The target is a DUF465 domain-containing protein from unclassified Nitrobacter, and the sequence shown may be one domain of it: MHHVLIQERTKQLISDLRGLIHLLDRNIQLAEKAQNSGIPNLDRLASARKLKGRKDALIATICRLR
The binder is a nanobody, numbered sequentially along the chain, and this is the starting baseline: DVQLVESGGGLVQPGGSLRLSCAASGDFFGLYIMGWYRQAPGKQRELVATIFPLGRTNYADSVKGRFTISRDNAKNTVYLQMNSLRPEDTAVYYCNAKDVARIFSDDGYWGQGTLVTVSS

The predicted pose of the binder on its target:
Amino acid sequence: MHHVLIQERTKQLISDLRGLIHLLDRNIQLAEKAQNSGIPNLDRLASARKLKGRKDALIATICRLR
Amino acid sequence: DVQLVESGGGLVQPGGSLRLSCAASGDFFGLYIMGWYRQAPGKQRELVATIFPLGRTNYADSVKGRFTISRDNAKNTVYLQMNSLRPEDTAVYYCNAKDVARIFSDDGYWGQGTLVTVSS
């Protein structure tokens, strides 16, 4: 009983983290597309690097939960 | 760093309603688990409600059906709508922010609190 509730909570958290990773991927691609348009933006490139860092941290968190 | 400022507390009669707000500063608000906690005099701080970045919520049994947590990521703000208030809801209410990537590492960030008094 107690073990089942912990597993259910963990599955919900992993699902939330995967949803966030998907959202970050879309925002990274948008930032990179703006860079590729021939109008480079240093702040947008820095933002893409920050978003990739947050994505990596979320992936690491999922690995710890498994 | 995240700084949290609560507002909306006050004196209200039993059965009344209040809406608490918590304004957050800092980067990446949308990646934080936001929460409301409360502490009555002489008691330990207790969880009231949490809301995850994509909107999943959890409530203490004592407030289910009466309180609603919500967030507005564009405004970096989390809310607690409190309905059907009871004297036992009297407490200082604290906003909390926990980074989802650091849930194993720390307690997160806390505001200074806002007092809610439910009394005739």
No laboratory binding measurements inform what follows; every structure and every effect described here is a computed prediction.

The first design makes two swaps at once, Leu54Lys + Asp99Gln, and it is predicted to weaken binding, so the baseline stays as it is. Leu54, in CDR2, rests against Gly19 and Leu20 of the target, while Asp99, in CDR3, forms a salt bridge with target Arg54. In the model neither Lys54 nor Gln99 has a reliably placed contact. A likely reason is that Lys puts a charge where a nonpolar side chain had been, while Gln has no charge with which to answer Arg54. Because the swaps come together, their shares of the loss can't be separated here.

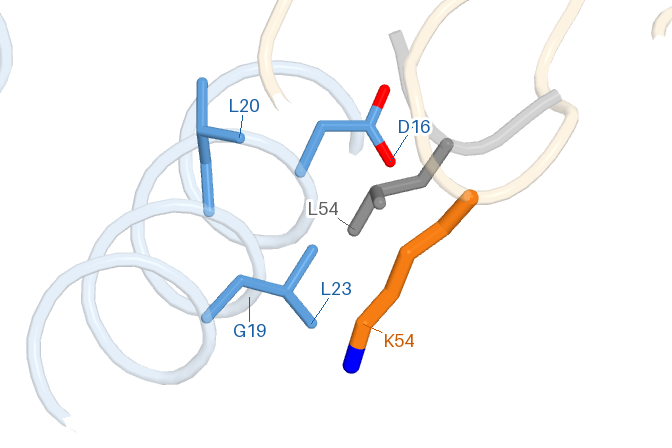
Close-up of Leu54Lys, with the old side chain in gray, the new one in orange, and target residues Asp16, Gly19, Leu20 and Leu23 in blue. Throughout, dashed lines are the polar contacts of just the one model drawn; the text goes by what most predictions agree on, which may be fewer bonds.

Next comes Ala101Phe, a single swap in CDR3, made on the unchanged baseline. It comes out behind in the prediction and is not kept. Ala101 is small: it sits against target Ala57, and its backbone hydrogen-bonds to target Thr61. Phe101 has no dependable contact in the model, and both of those interactions disappear. The probable cause is bulk, since a large aromatic ring replaces a single methyl group at a spot where the binder had been close to the target.

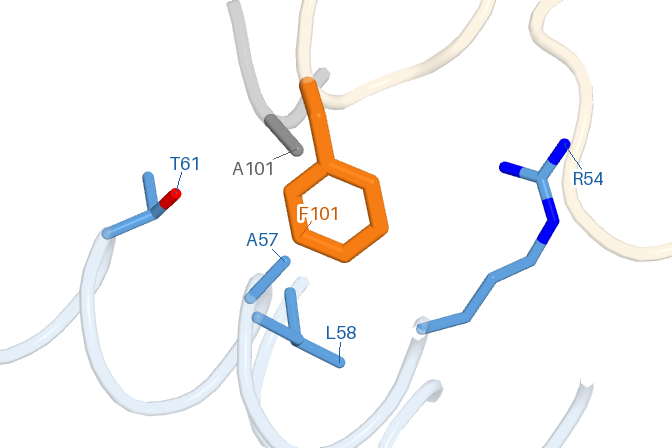
Close-up of Ala101Phe, with target residues Arg54, Ala57, Leu58 and Thr61.

Leu31Met + Ala101Val pairs a CDR1 swap with a CDR3 swap. The modelled interaction gets much stronger, and both changes are carried into the baseline. Leu31 had touched target Leu20 and Arg54; Met31 touches Arg54 and Leu58. Val101 keeps Ala57 and adds Arg54 and Leu58, though the backbone hydrogen bond to Thr61 is no longer seen. Elsewhere, the binder's Ile103 gains target Leu65. Val is larger than Ala but much smaller than Phe, so it may fill space here without crowding. How much each swap contributes remains unknown, as they are tested only together.

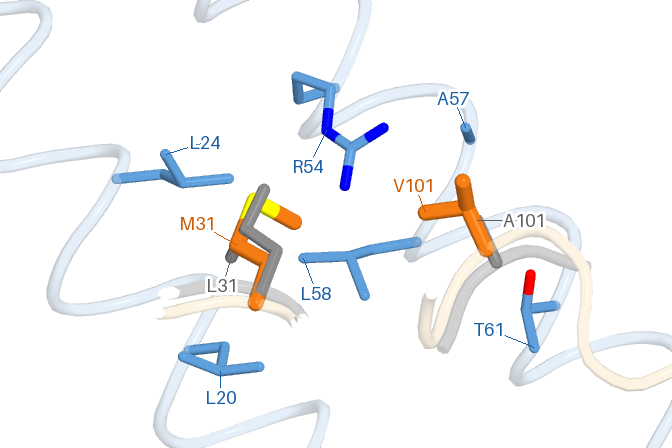
Close-up of Ala101Val and Leu31Met, with target residues Leu20, Arg54, Ala57, Leu58 and Thr61, and with Leu24 also drawn.

The design with Leu54Phe, in CDR2, is predicted to be neutral, and the baseline keeps Leu54. On paper the contacts grow: Leu54 meets target Gly19 and Leu20, whereas Phe54 reaches those two plus Asp16 and Leu23. The binder's Phe28 also picks up target Leu51. Phe is nonpolar like Leu, which may be why the position accepts it. The contacts don't show why the extra reach brings no predicted gain.

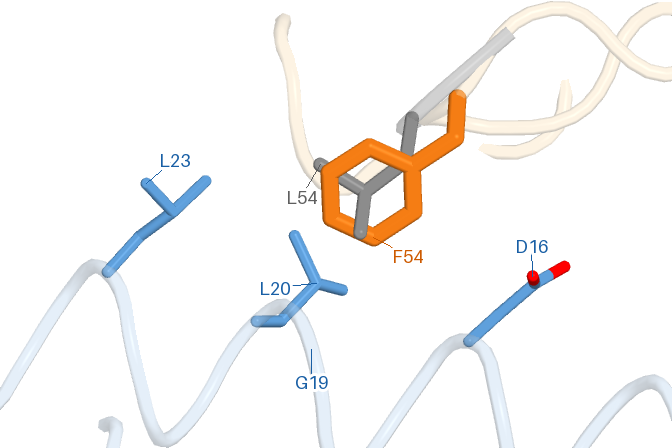
Close-up of Leu54Phe, with target residues Asp16, Gly19, Leu20 and Leu23.

With Asp99Gly, the CDR3 position facing target Arg54 is changed on its own. The swap is predicted to be strongly deleterious, and Asp99 stays. Asp99 holds a salt bridge with Arg54; Gly99 has no side chain beyond a hydrogen, and the model gives it no settled contact. The simplest inference is that losing the negative charge leaves the positive Arg54 without its partner.

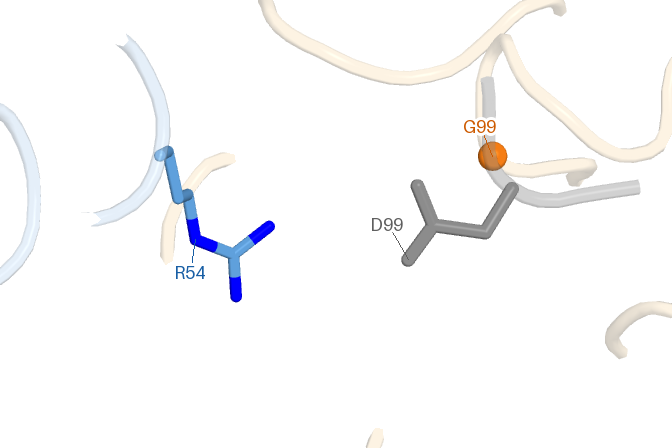
Close-up of Asp99Gly, with target residue Arg54.

Arg56Lys swaps one positively charged CDR2 residue for another. The prediction is that this is severely damaging, so Arg56 is retained. In the baseline Arg56 lies against target Gln12, hydrogen-bonds to it, and forms a salt bridge with target Asp16. Lys56 makes only faint contact with the same two residues. Val101 does gain a backbone hydrogen bond to target Thr61, but Met31 loses target Leu58. Since the charge is conserved, charge alone is evidently not enough in the model; the larger, multi-nitrogen head group of Arg probably suits this polar pair better.

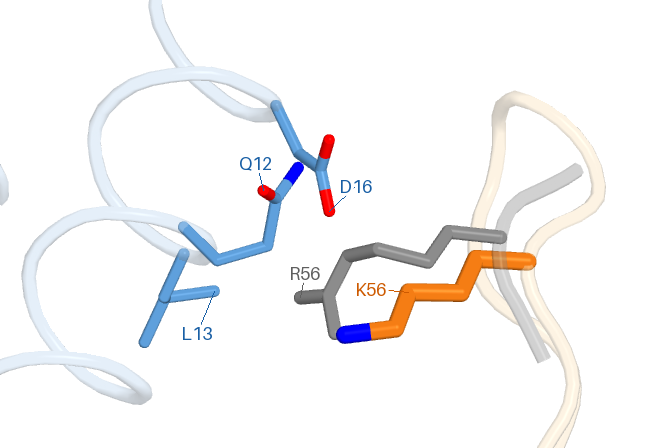
Close-up of Arg56Lys, with target residues Gln12, Leu13 and Asp16.

Asp99Tyr returns to the CDR3 position opposite target Arg54, this time with a large aromatic side chain. Binding is predicted to weaken greatly, and the baseline again keeps Asp99. The salt bridge to Arg54 is gone, and Tyr99 finds no well-defined contact to replace it. Tyr offers size and a hydroxyl group but normally no negative charge, which fits the inference that charge is what this position supplies.

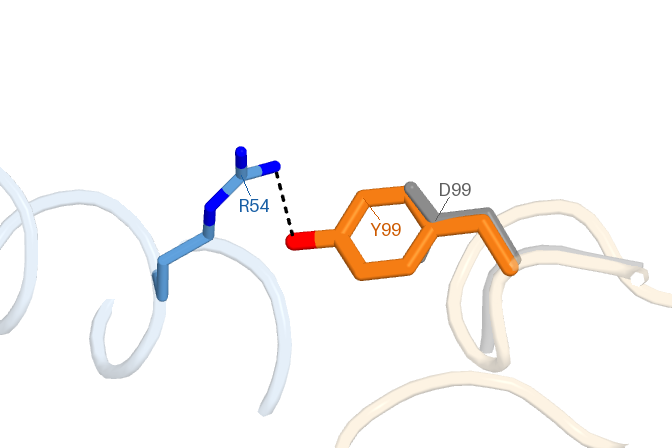
Close-up of Asp99Tyr, with target residue Arg54.

Ile33Leu is a subtle swap in CDR1, between two nonpolar side chains of equal size but different branching. It comes out behind in the prediction, and Ile33 remains. Neither residue has a steady contact with the target, so any effect must be indirect. What changes is CDR3: Val101 loses target Arg54, and Ile103 loses target Thr61 and Leu65. Perhaps Ile33 helps to support the loops that do touch the target, though the contacts alone can't establish this.

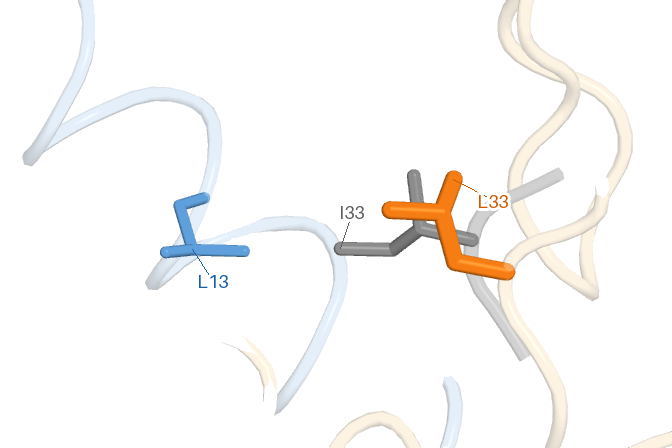
Close-up of Ile33Leu, with target residue Leu13.

Leu54Thr + Val101His changes CDR2 and CDR3 together. The pair is predicted to be highly deleterious, and neither swap is kept. Leu54 had met target Gly19 and Leu20, and Val101 had met Arg54, Ala57 and Leu58; in the new model neither Thr54 nor His101 is confidently placed against anything. Both replacements are more polar than the residues they displace, which probably suits these largely nonpolar surroundings less well. The design doesn't reveal which swap costs more.

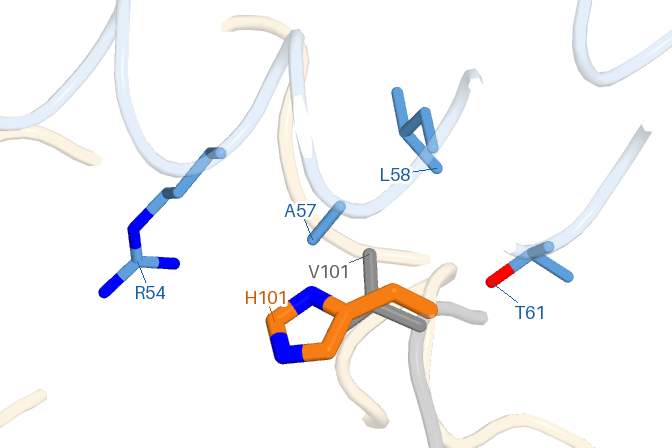
Close-up of Val101His, with target residues Arg54, Ala57, Leu58 and Thr61.

Pro53Arg places a long, charged side chain in CDR2, next door to Leu54. The modelled interaction gets much weaker, and Pro53 stays in the baseline. Pro53 is compact and nonpolar and rests on target Leu20. Arg53 has no contact that the model places with confidence. A reasonable inference is that a positive charge gains little beside a leucine, which can offer it neither an opposite charge nor a hydrogen bond from its side chain.

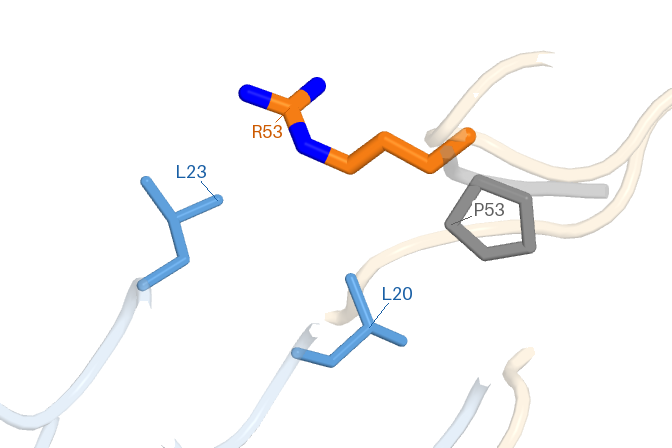
Close-up of Pro53Arg, with target residues Leu20 and Leu23.

Ile103Leu, in CDR3, again exchanges two nonpolar side chains of the same size. This swap is predicted to be beneficial, and Leu103 joins the baseline alongside Met31 and Val101. The contacts would not have suggested it. Ile103 touches target Thr61 and Leu65, while Leu103 only grazes Leu13 and Thr61, and Met31 loses Leu58. The predicted gain therefore has no clear explanation at the interface.

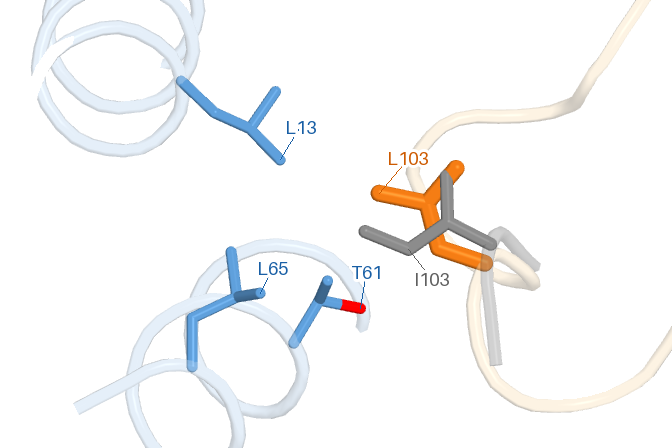
Close-up of Ile103Leu, with target residues Leu13, Thr61 and Leu65.

Leu54Val + Leu103Ile combines a new CDR2 swap with a return to the earlier residue at position 103. Together they are predicted to be very damaging, and both are dropped. Neither Val54 nor Ile103 has a reliable contact in this model, so Leu54's hold on target Gly19 and Leu20 is lost. Reverting position 103 alone would restore the previous baseline, which trails by a smaller margin. Val54 therefore probably adds to the loss, perhaps because its shorter side chain reaches less far.

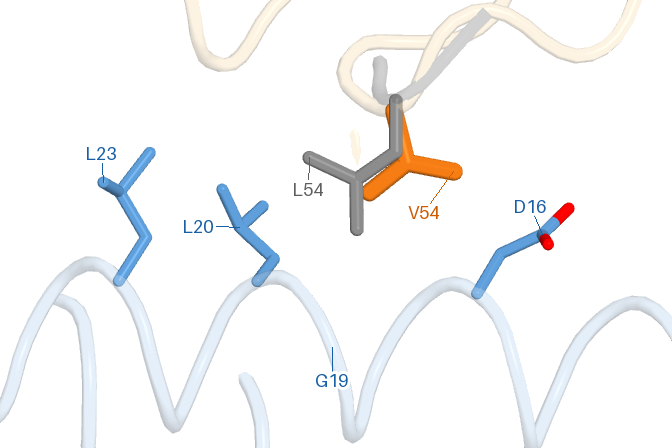
Close-up of Leu54Val, with target residues Asp16, Gly19, Leu20 and Leu23.

Phe104His, near the end of CDR3, trades a nonpolar aromatic ring for a more polar one. The swap is predicted to be tolerated, with no real change either way, and the baseline keeps Phe104. Phe104 lies against target Arg64 and Leu65. His104 stays against Arg64 and adds a hydrogen bond to it, but no longer touches Leu65. A polar contact gained may roughly offset a nonpolar one lost.

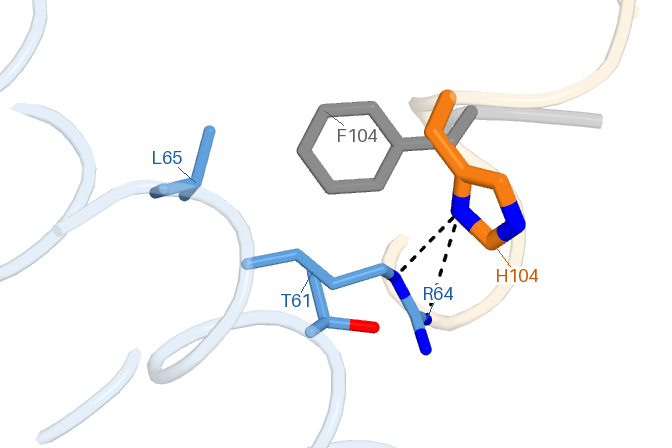
Close-up of Phe104His, with target residues Thr61, Arg64 and Leu65.

Phe28Trp enlarges an aromatic side chain in CDR1. It is predicted to be disadvantageous, so Phe28 is kept. Yet the contact list gets longer: Phe28 touches only target Arg54 in this baseline, whereas Trp28 touches Lys50, Leu51 and Arg54. The contacts don't account for the result. They do show that a wider footprint need not bring stronger predicted binding.

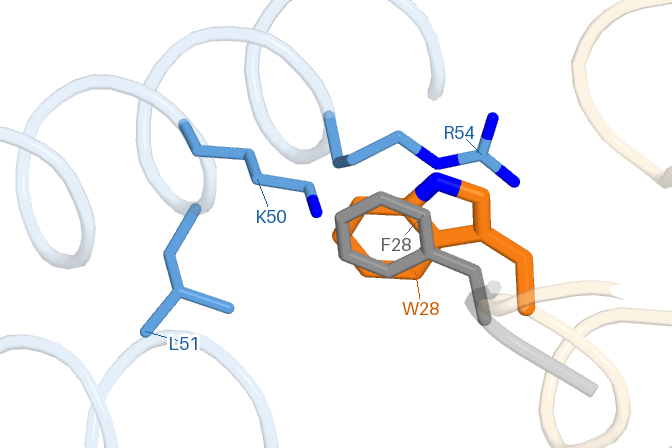
Close-up of Phe28Trp, with target residues Lys50, Leu51 and Arg54.

Met31Tyr revisits the CDR1 position that had changed from Leu to Met. Binding is predicted to weaken, and Met31 stays. Both side chains meet the same target residues, Leu20, Leu24 and Arg54, so the contacts offer no explanation. One possibility is that flexible, nonpolar Met settles against the two leucines more comfortably than Tyr, with its rigid ring and polar hydroxyl.

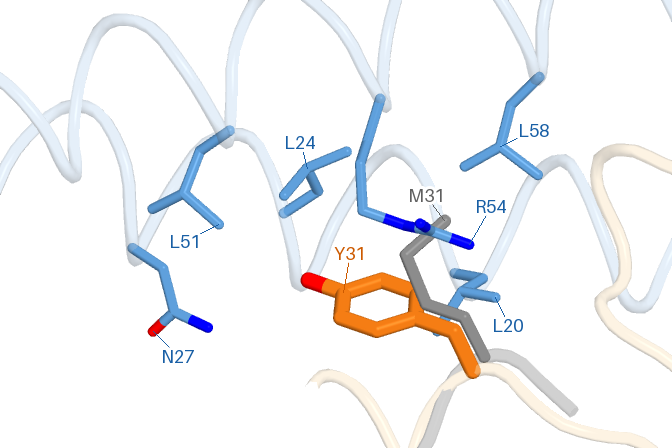
Close-up of Met31Tyr, with target residues Leu20, Leu24, Asn27, Leu51, Arg54 and Leu58.

Asn58Glu introduces a negative charge in CDR2, at a position with no steady target contact. The design comes out ahead in the prediction, and Glu58 enters the baseline. Glu58 itself only lightly touches target Gln12, while Phe28 regains target Leu51. Glu can hydrogen-bond with a polar residue such as Gln, but no such bond is seen here, so these modest changes explain the gain only in part.

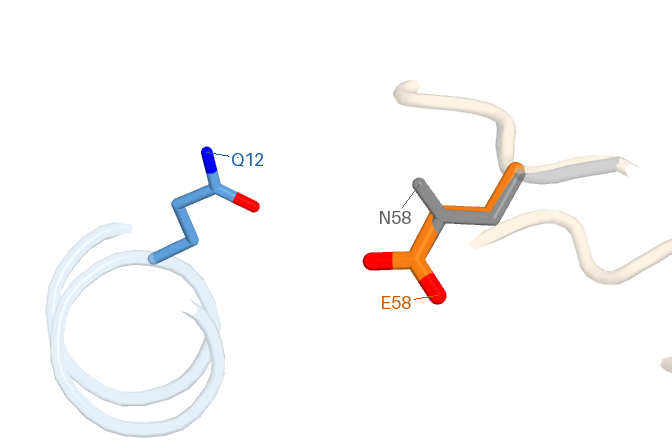
Close-up of Asn58Glu, with target residue Gln12.

The best design overall is the baseline as it now stands, with Leu31Met, Asn58Glu, Ala101Val and Ile103Leu, and it is predicted to bind far more strongly than the starting nanobody: DVQLVESGGGLVQPGGSLRLSCAASGDFFGMYIMGWYRQAPGKQRELVATIFPLGRTEYADSVKGRFTISRDNAKNTVYLQMNSLRPEDTAVYYCNAKDVVRLFSDDGYWGQGTLVTVSS

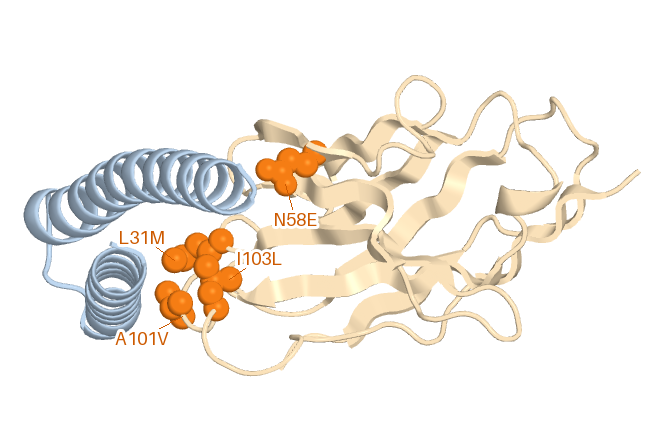
The whole final complex, with the target in pale blue, the binder in pale orange, and the side chains that differ from the start as orange spheres.

Taken together, the predictions favor a binder that covers the target's leucine-rich helical surface with nonpolar side chains and meets its charged residues with well-matched partners. Asp99 is the clearest case: it pairs with target Arg54, and Gly or Tyr in its place is strongly disfavored. Gln also fares poorly, though only in a paired design. Arg56 serves target Gln12 and Asp16, and even Lys is a poor substitute.

Around target Leu20, compact Pro53 is favored over Arg. Position 54 calls for a nonpolar side chain with enough reach: Leu and Phe are predicted to be about equal, while Lys, Thr and Val appear only in losing pairs, so the case against each is less certain. At position 101, Val looks suitable beside target Ala57 and Leu58, although its gain came together with Met31. Phe is disfavored there, and His is doubtful. Met31 is preferred to Tyr, and Phe28 to Trp.

Phe104 can give way to His at no predicted cost. Leu103 and Glu58 are favored for reasons the contacts only partly reveal, and Ile33 is best left alone despite lacking a steady contact of its own. Phe52, against target Leu13 and Asp16, and Val100, against Leu17 and Leu58, also contribute to the final interface, but no replacement was tried at either. The main things to avoid are losing the charge at 99, replacing Arg56, placing a positive charge at 53, and assuming that more contacts mean better predicted binding.